# Substitutions in an antibody Fv against a helix-turn-helix protein

Our target is a helix-turn-helix protein from Actinomycetes, or possibly one domain of it: MPIRRDAADTQRQERWAATRARVGSNVRRLRLEADLTQEALALESGLSRNHLIELEHGRRGVLFERLEDLAVVLGVPASTLLD

We start from this Fv, numbered sequentially along each chain: VH: EVQLVESGGGLVQPGGSLRLSCAASGFTFIYWAMNWVRQAPGKGLEWVGEILNKQLGGTTHYAESVKGRFTISRDDSKNSLYLQMNSLKTEDTAVYYCARLLQRMSRGERILMGFSPWGQGTTVTVSS VL: DIVMTQTPLSLSVTPGQPASISCKSSQSLLDSNGINYLNWVLQKPGQSPQRLIYEASNRASGVPDRFSGSGSGTDFTLKISRVEAEDVGVYYCMQSLRGYTFGQGTKLEIK

Nothing here is measured: every structure and every effect on binding is a model's prediction.

## H:T28Y and H:Q55S

We begin with H:T28Y and H:Q55S, and predicted affinity falls sharply. H: and L: mark the binder's heavy and light chains; target residues have no prefix. In CDR-H1, H:T28 hydrogen-bonds to R29 and E33, and its backbone also bonds to E33. H:Q55, in CDR-H2, only grazes G75, V76 and P77. The variant cannot be placed reliably on the target. A bulky tyrosine may disrupt the threonine's bonds, but we cannot separate the two substitutions. The starting design remains our baseline.

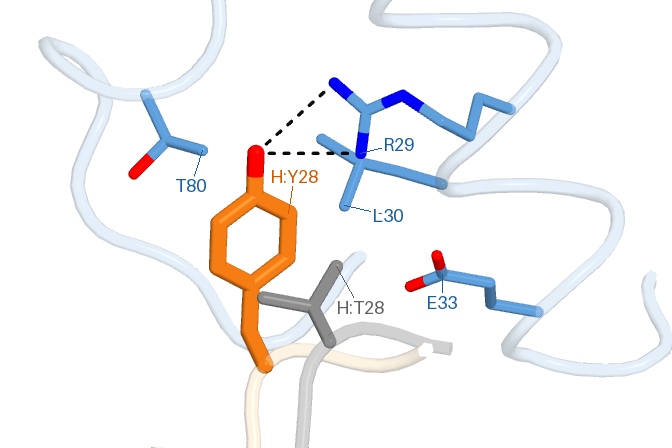
H:T28Y beside R29 and E33, with the old side chain in gray, the new in orange and target residues in blue. Each close-up shows one of several predicted models, with close polar atoms joined by dashes; some don't hold up in repeat predictions, and the text doesn't count them.

## H:R100K

With H:R100K, in CDR-H3, predicted affinity increases. Arginine donates a hydrogen bond to the backbone of E33, and so does lysine, so the contacts don't explain the gain. Perhaps the slimmer tip of lysine fits more easily. This variant becomes the baseline.

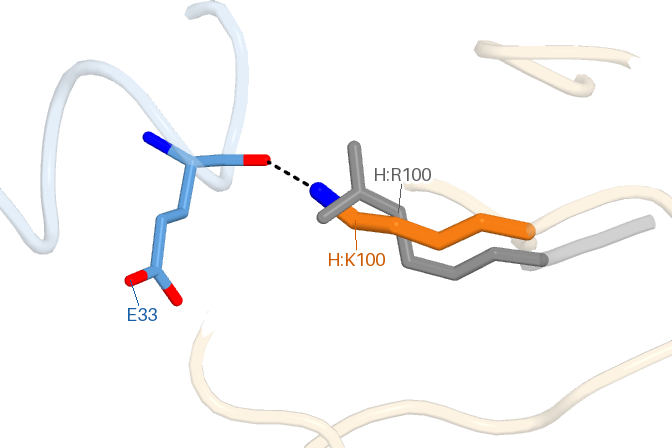
H:R100K next to E33.

## H:M105V and L:Y54F

Pairing H:M105V with L:Y54F leaves predicted affinity about the same. In CDR-H3, valine sits against V72 and V73 as methionine does, and keeps the backbone-to-backbone hydrogen bond with V73. Either hydrophobic side chain seems to serve. The framework substitution L:Y54F gives up only a glancing contact with D35. We keep neither.

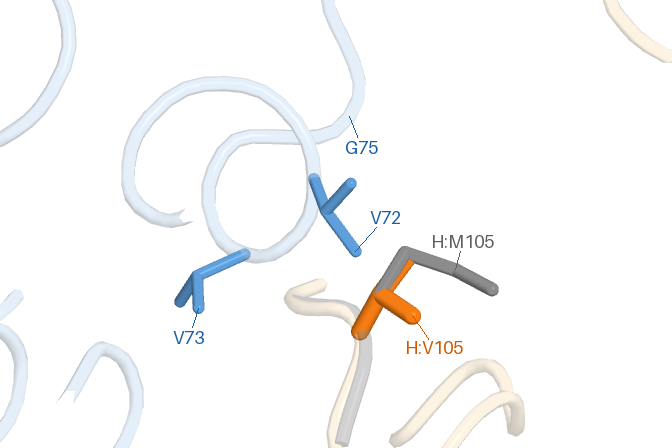
H:M105V with V72, V73 and G75.

## H:K100N

The H:K100N variant is predicted to bind far more weakly. The baseline's lysine bonds to the E33 backbone, while with asparagine no trustworthy complex emerges. Asparagine is shorter than lysine or arginine and is neutral, so this position probably needs reach, positive charge or both. Lysine stays.

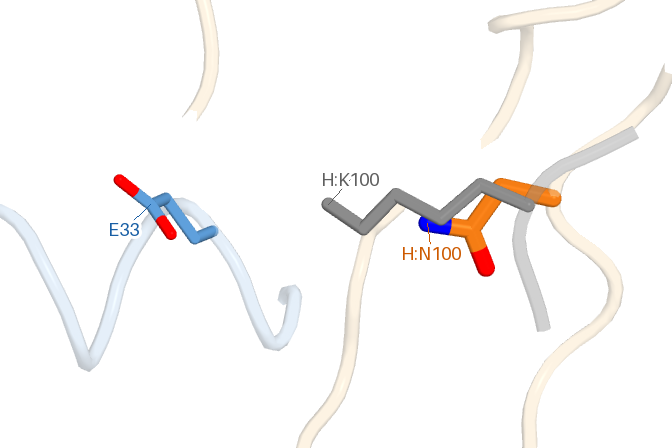
H:K100N near E33, with the variant laid onto the baseline's pose.

## H:K100R and H:Q103R

When we combine H:K100R and H:Q103R, predicted affinity decreases. H:R100 retains the bond to the E33 backbone. Further along CDR-H3, H:R103 trades glutamine's faint contact with A34 for a hydrogen bond to the backbone of target residue L74. Meanwhile, H:W32 loses its hydrogen bond to E33. The new bond apparently fails to cover the pair's costs, and the baseline stands.

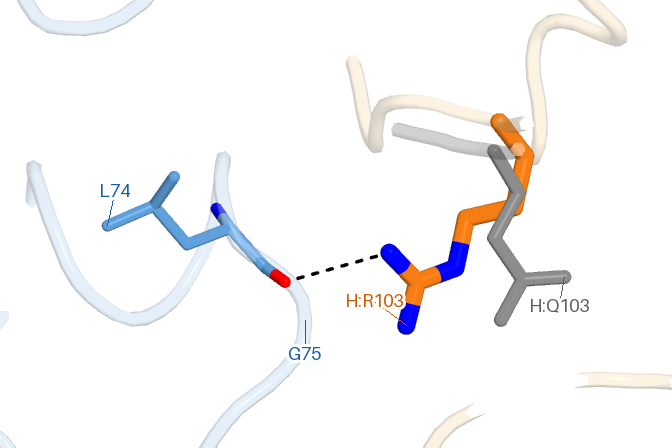
H:Q103R beside target residues L74 and G75.

## H:Y31F and H:S106G

Next come H:Y31F and H:S106G, and predicted affinity holds roughly steady. In CDR-H1, H:Y31 lies against V76 and P77 and hydrogen-bonds to T80. Phenylalanine lacks the hydroxyl for that bond but packs against all three. In CDR-H3, glycine gives up serine's hydrogen bond to E44 and scarcely reaches it. This suggests that neither hydroxyl is essential. We leave the baseline alone.

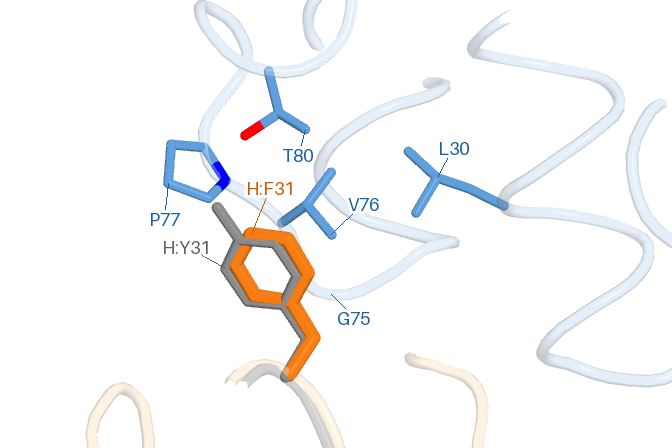
H:Y31F among L30, V76, P77 and T80 of the target.

## H:S106K

H:S106K makes little difference to predicted affinity. You might expect lysine to form a salt bridge with E44, but it merely rests against it, replacing serine's hydrogen bond. Elsewhere, L:S61 gains a hydrogen bond to D35, and H:M105 loses its packing against V72. These changes may cancel out, and we don't adopt the lysine.

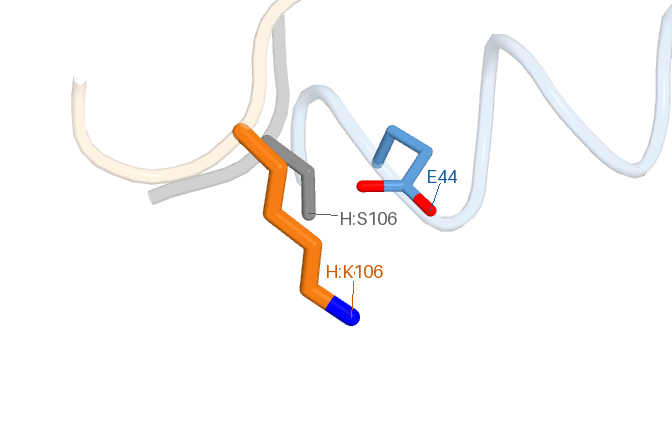
H:S106K next to E44.

## H:Q55Y and H:S106R

With H:Q55Y and H:S106R together, predicted affinity rises. The tyrosine packs against P77, where glutamine only brushed the surface; aromatic rings often suit proline. The arginine replaces serine's hydrogen bond to E44 with a salt bridge, perhaps because its broad guanidinium group meets the carboxylate more readily than lysine does. H:Y31 also gains packing against T80, while H:M105 loses V72. This variant cannot tell us how to divide the credit. Both substitutions join H:K100 in the new baseline.

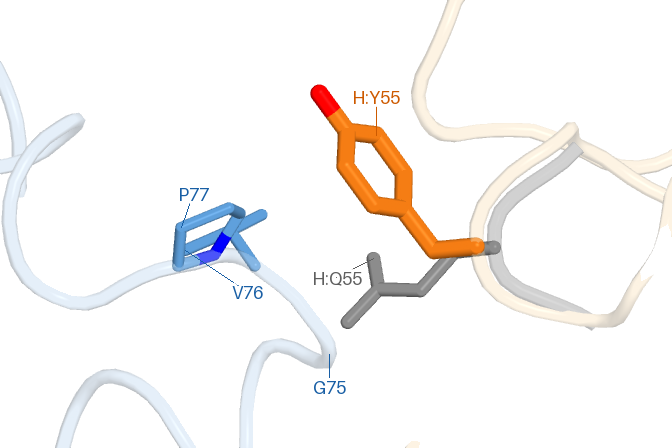
H:Q55Y with G75, V76 and P77.

## H:K100R

Now we take H:K100R alone, and the variant is inferior by the score. Both residues again bond to the E33 backbone, so the contacts offer no explanation. Still, the preference for lysine holds in a second background, and it may account for some of the earlier loss alongside H:Q103R. We retain lysine.

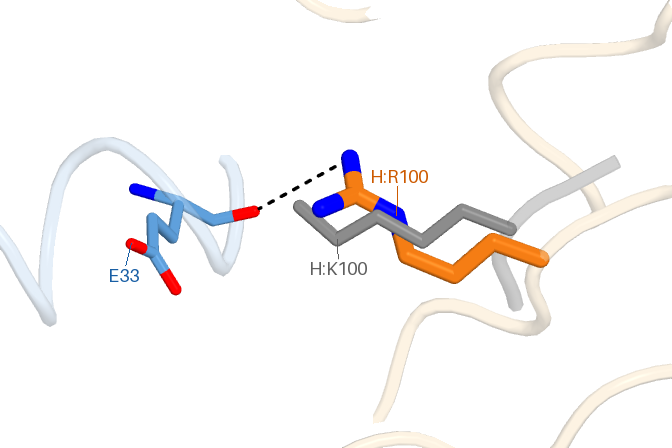
H:K100R next to E33.

## H:F27N

Predicted affinity is much lower with H:F27N. The phenylalanine, in CDR-H1, presses against E33, whereas asparagine hydrogen-bonds to R29. Its neighbours suffer: H:T28 loses its bond to R29 and its backbone bond to E33, and H:W32 loses its bond to E33. New packing of H:V2 against E33 and L:R51 against D35 does not compensate. The ring probably holds this loop in position, and we keep it.

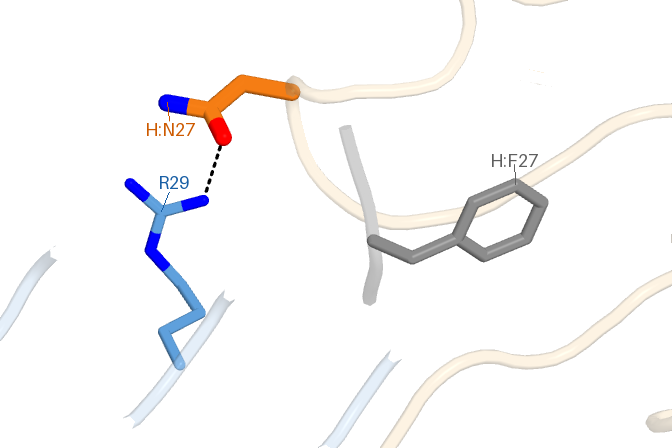
H:F27N near R29, with the baseline binder laid onto the variant's pose.

## H:R104G

For H:R104G, predicted affinity falls steeply. This CDR-H3 arginine packs against the target's L36 and E44 and forms a salt bridge with E44. Its long stem and charged tip suit a spot where hydrophobic and acidic residues meet. Glycine offers neither, which may be why the variant has no dependable placement. The baseline is unchanged.

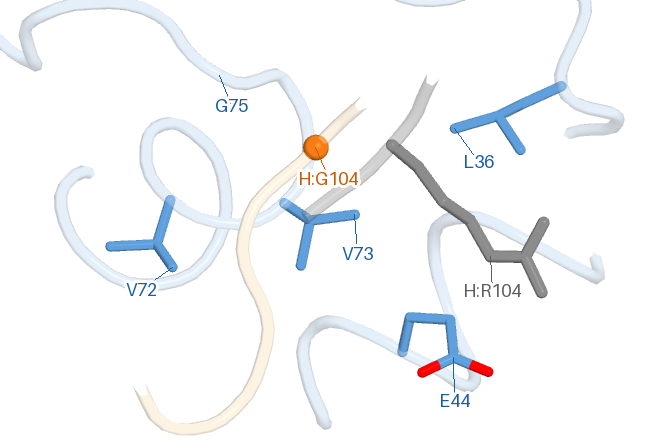
H:R104G with target residues L36, E44, V72 and V73.

## H:Y55E

H:Y55E is predicted to bind about as tightly as the baseline. The tyrosine's packing against P77 disappears, and glutamate finds no lasting contact. The ring therefore looks dispensable, which hints that H:S106R contributes more to their joint gain, although we never see that substitution alone. Tyrosine stays in the baseline.

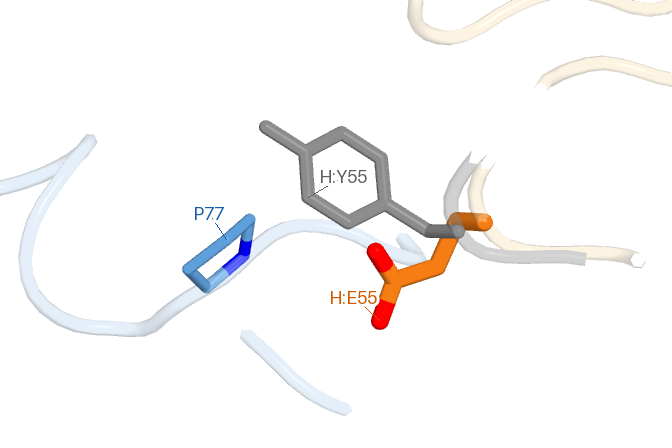
H:Y55E beside P77.

## H:L102V

With H:L102V, in CDR-H3, predicted affinity is essentially unchanged. Valine covers A34 as leucine does, and the framework residue L:R51 gains packing against D35. A shorter hydrophobic side chain seems sufficient for the small alanine, but without a clear gain we keep leucine.

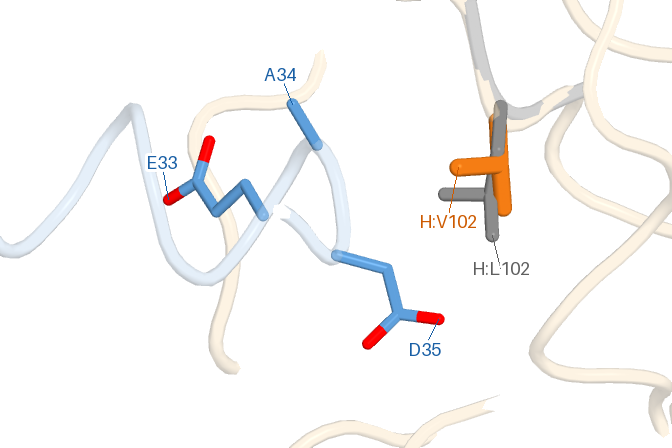
H:L102V with E33, A34 and D35.

## H:W32L

Make the substitution H:W32L, and predicted affinity decreases greatly. This CDR-H1 tryptophan spreads over E33 and A34 and donates a hydrogen bond to E33. Leucine, smaller and without a side-chain donor, makes no consistent contact. Hydrophobicity alone appears insufficient here, so tryptophan remains.

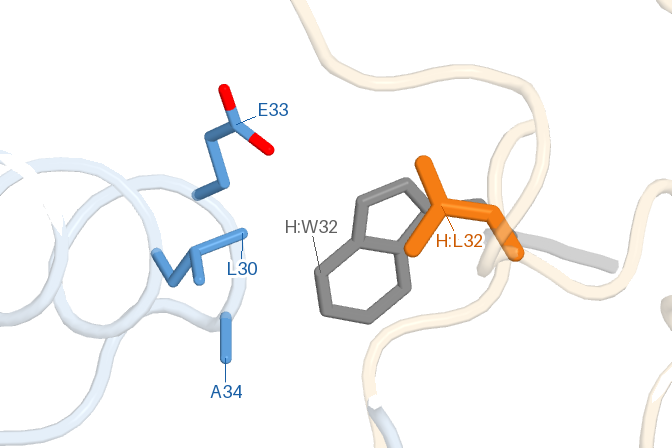
H:W32L beside target residues L30, E33 and A34.

## H:M113F

H:M113F is far inferior by the score. At this CDR-H3 position, both side chains touch the target's L36, but contacts change elsewhere. H:Y31 leaves P77 and meets the target's L30, H:L102 picks up D35, and L:S61 in CDR-L2 loses its backbone hydrogen bond to D35. A plausible reading is that the rigid ring shifts the binder, where flexible methionine adapts. We stay with methionine.

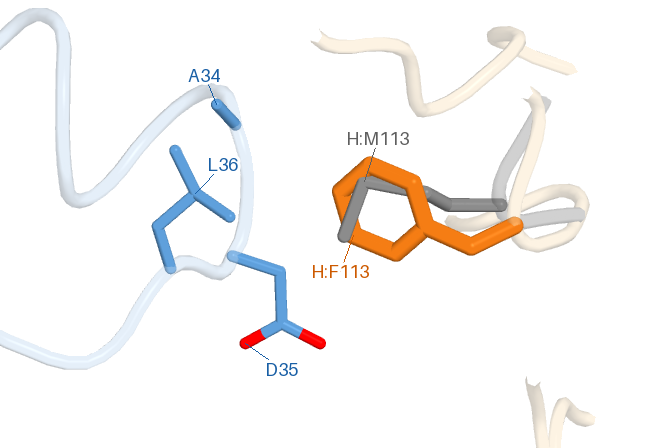
H:M113F with target residues A34, D35 and L36.

## H:T28A and H:G114A

The variant carrying H:T28A and H:G114A is predicted to bind much more weakly. Its position on the target is uncertain, so we reason from the baseline. Alanine cannot make the side-chain hydrogen bonds of H:T28 to R29 and E33. H:G114 has no stable target contact, but a methyl group there could strain CDR-H3. Either substitution could be responsible, and we take neither forward.

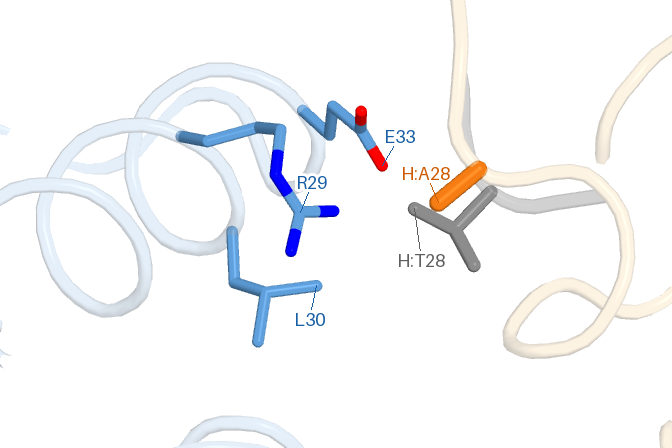
H:T28A near R29 and E33.

## H:T28P and H:L102M

With H:T28P and H:L102M, predicted affinity is far lower, and no convincing complex emerges. Proline lacks both the hydroxyl and the backbone NH that threonine can offer around R29 and E33. That makes it the likelier cause, since H:L102 tolerates at least valine, though methionine might also disturb the packing against A34. The baseline holds.

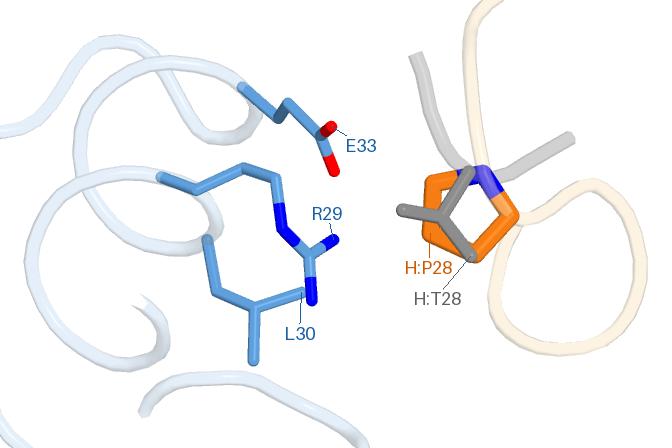
H:T28P near R29 and E33.

## H:Y31H

H:Y31H leaves predicted affinity roughly level. Tyrosine covers V76, P77 and T80 and hydrogen-bonds to T80. Histidine instead settles against the target's L30 and V76, while H:Y55 gains packing against V76. Together with the phenylalanine variant, this suggests that the patch accepts several kinds of ring. We keep tyrosine.

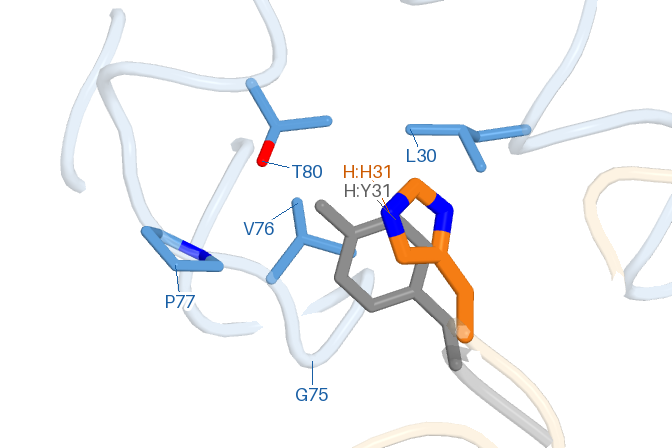
H:Y31H among L30, V76, P77 and T80 of the target.

## What this target wants from a binder

Our best design carries H:Q55Y, H:R100K and H:S106R: VH: EVQLVESGGGLVQPGGSLRLSCAASGFTFIYWAMNWVRQAPGKGLEWVGEILNKYLGGTTHYAESVKGRFTISRDDSKNSLYLQMNSLKTEDTAVYYCAKLLQRMRRGERILMGFSPWGQGTTVTVSS VL: DIVMTQTPLSLSVTPGQPASISCKSSQSLLDSNGINYLNWVLQKPGQSPQRLIYEASNRASGVPDRFSGSGSGTDFTLKISRVEAEDVGVYYCMQSLRGYTFGQGTKLEIK

Its predicted affinity is far higher than that of the starting design, and confidence in its modelled interface is moderate.

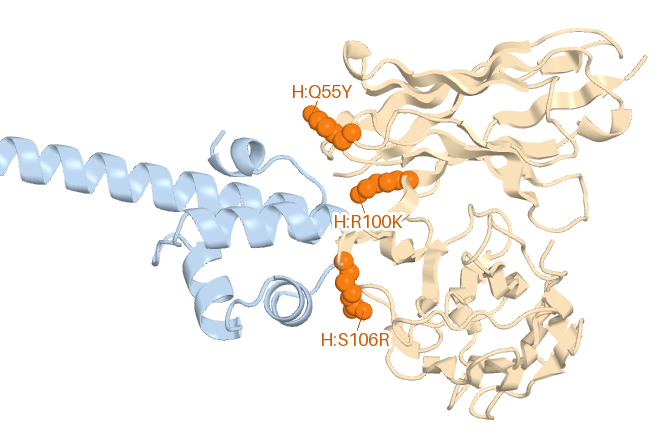
The whole final complex, with the target in pale blue, the binder in pale orange and the side chains of H:Q55Y, H:R100K and H:S106R as orange spheres.

The predictions favor a binder anchored in two places. The first is the target helix bearing R29, E33 and A34. Here they favor aromatic rings at H:F27 and H:W32, and probably a small hydrogen-bonding residue at H:T28, although that position only ever changes alongside another. For reaching the E33 backbone, H:K100 does better than arginine and far better than asparagine.

The second surrounds the target's L36 and E44. It favors the long, charged H:R104, the flexible, hydrophobic H:M113, and probably a further salt bridge from H:R106. Nearby, L:R51 and L:S61 engage D35, but no variant tests them.

There is more freedom elsewhere. Other rings serve at H:Y31, valine serves at H:L102 and H:M105, and H:Y55 can lose its contact at little predicted cost.

The predictions argue against shrinking the anchoring side chains, putting a rigid ring at H:M113, or accepting a new contact at the expense of the hydrogen bonds around E33.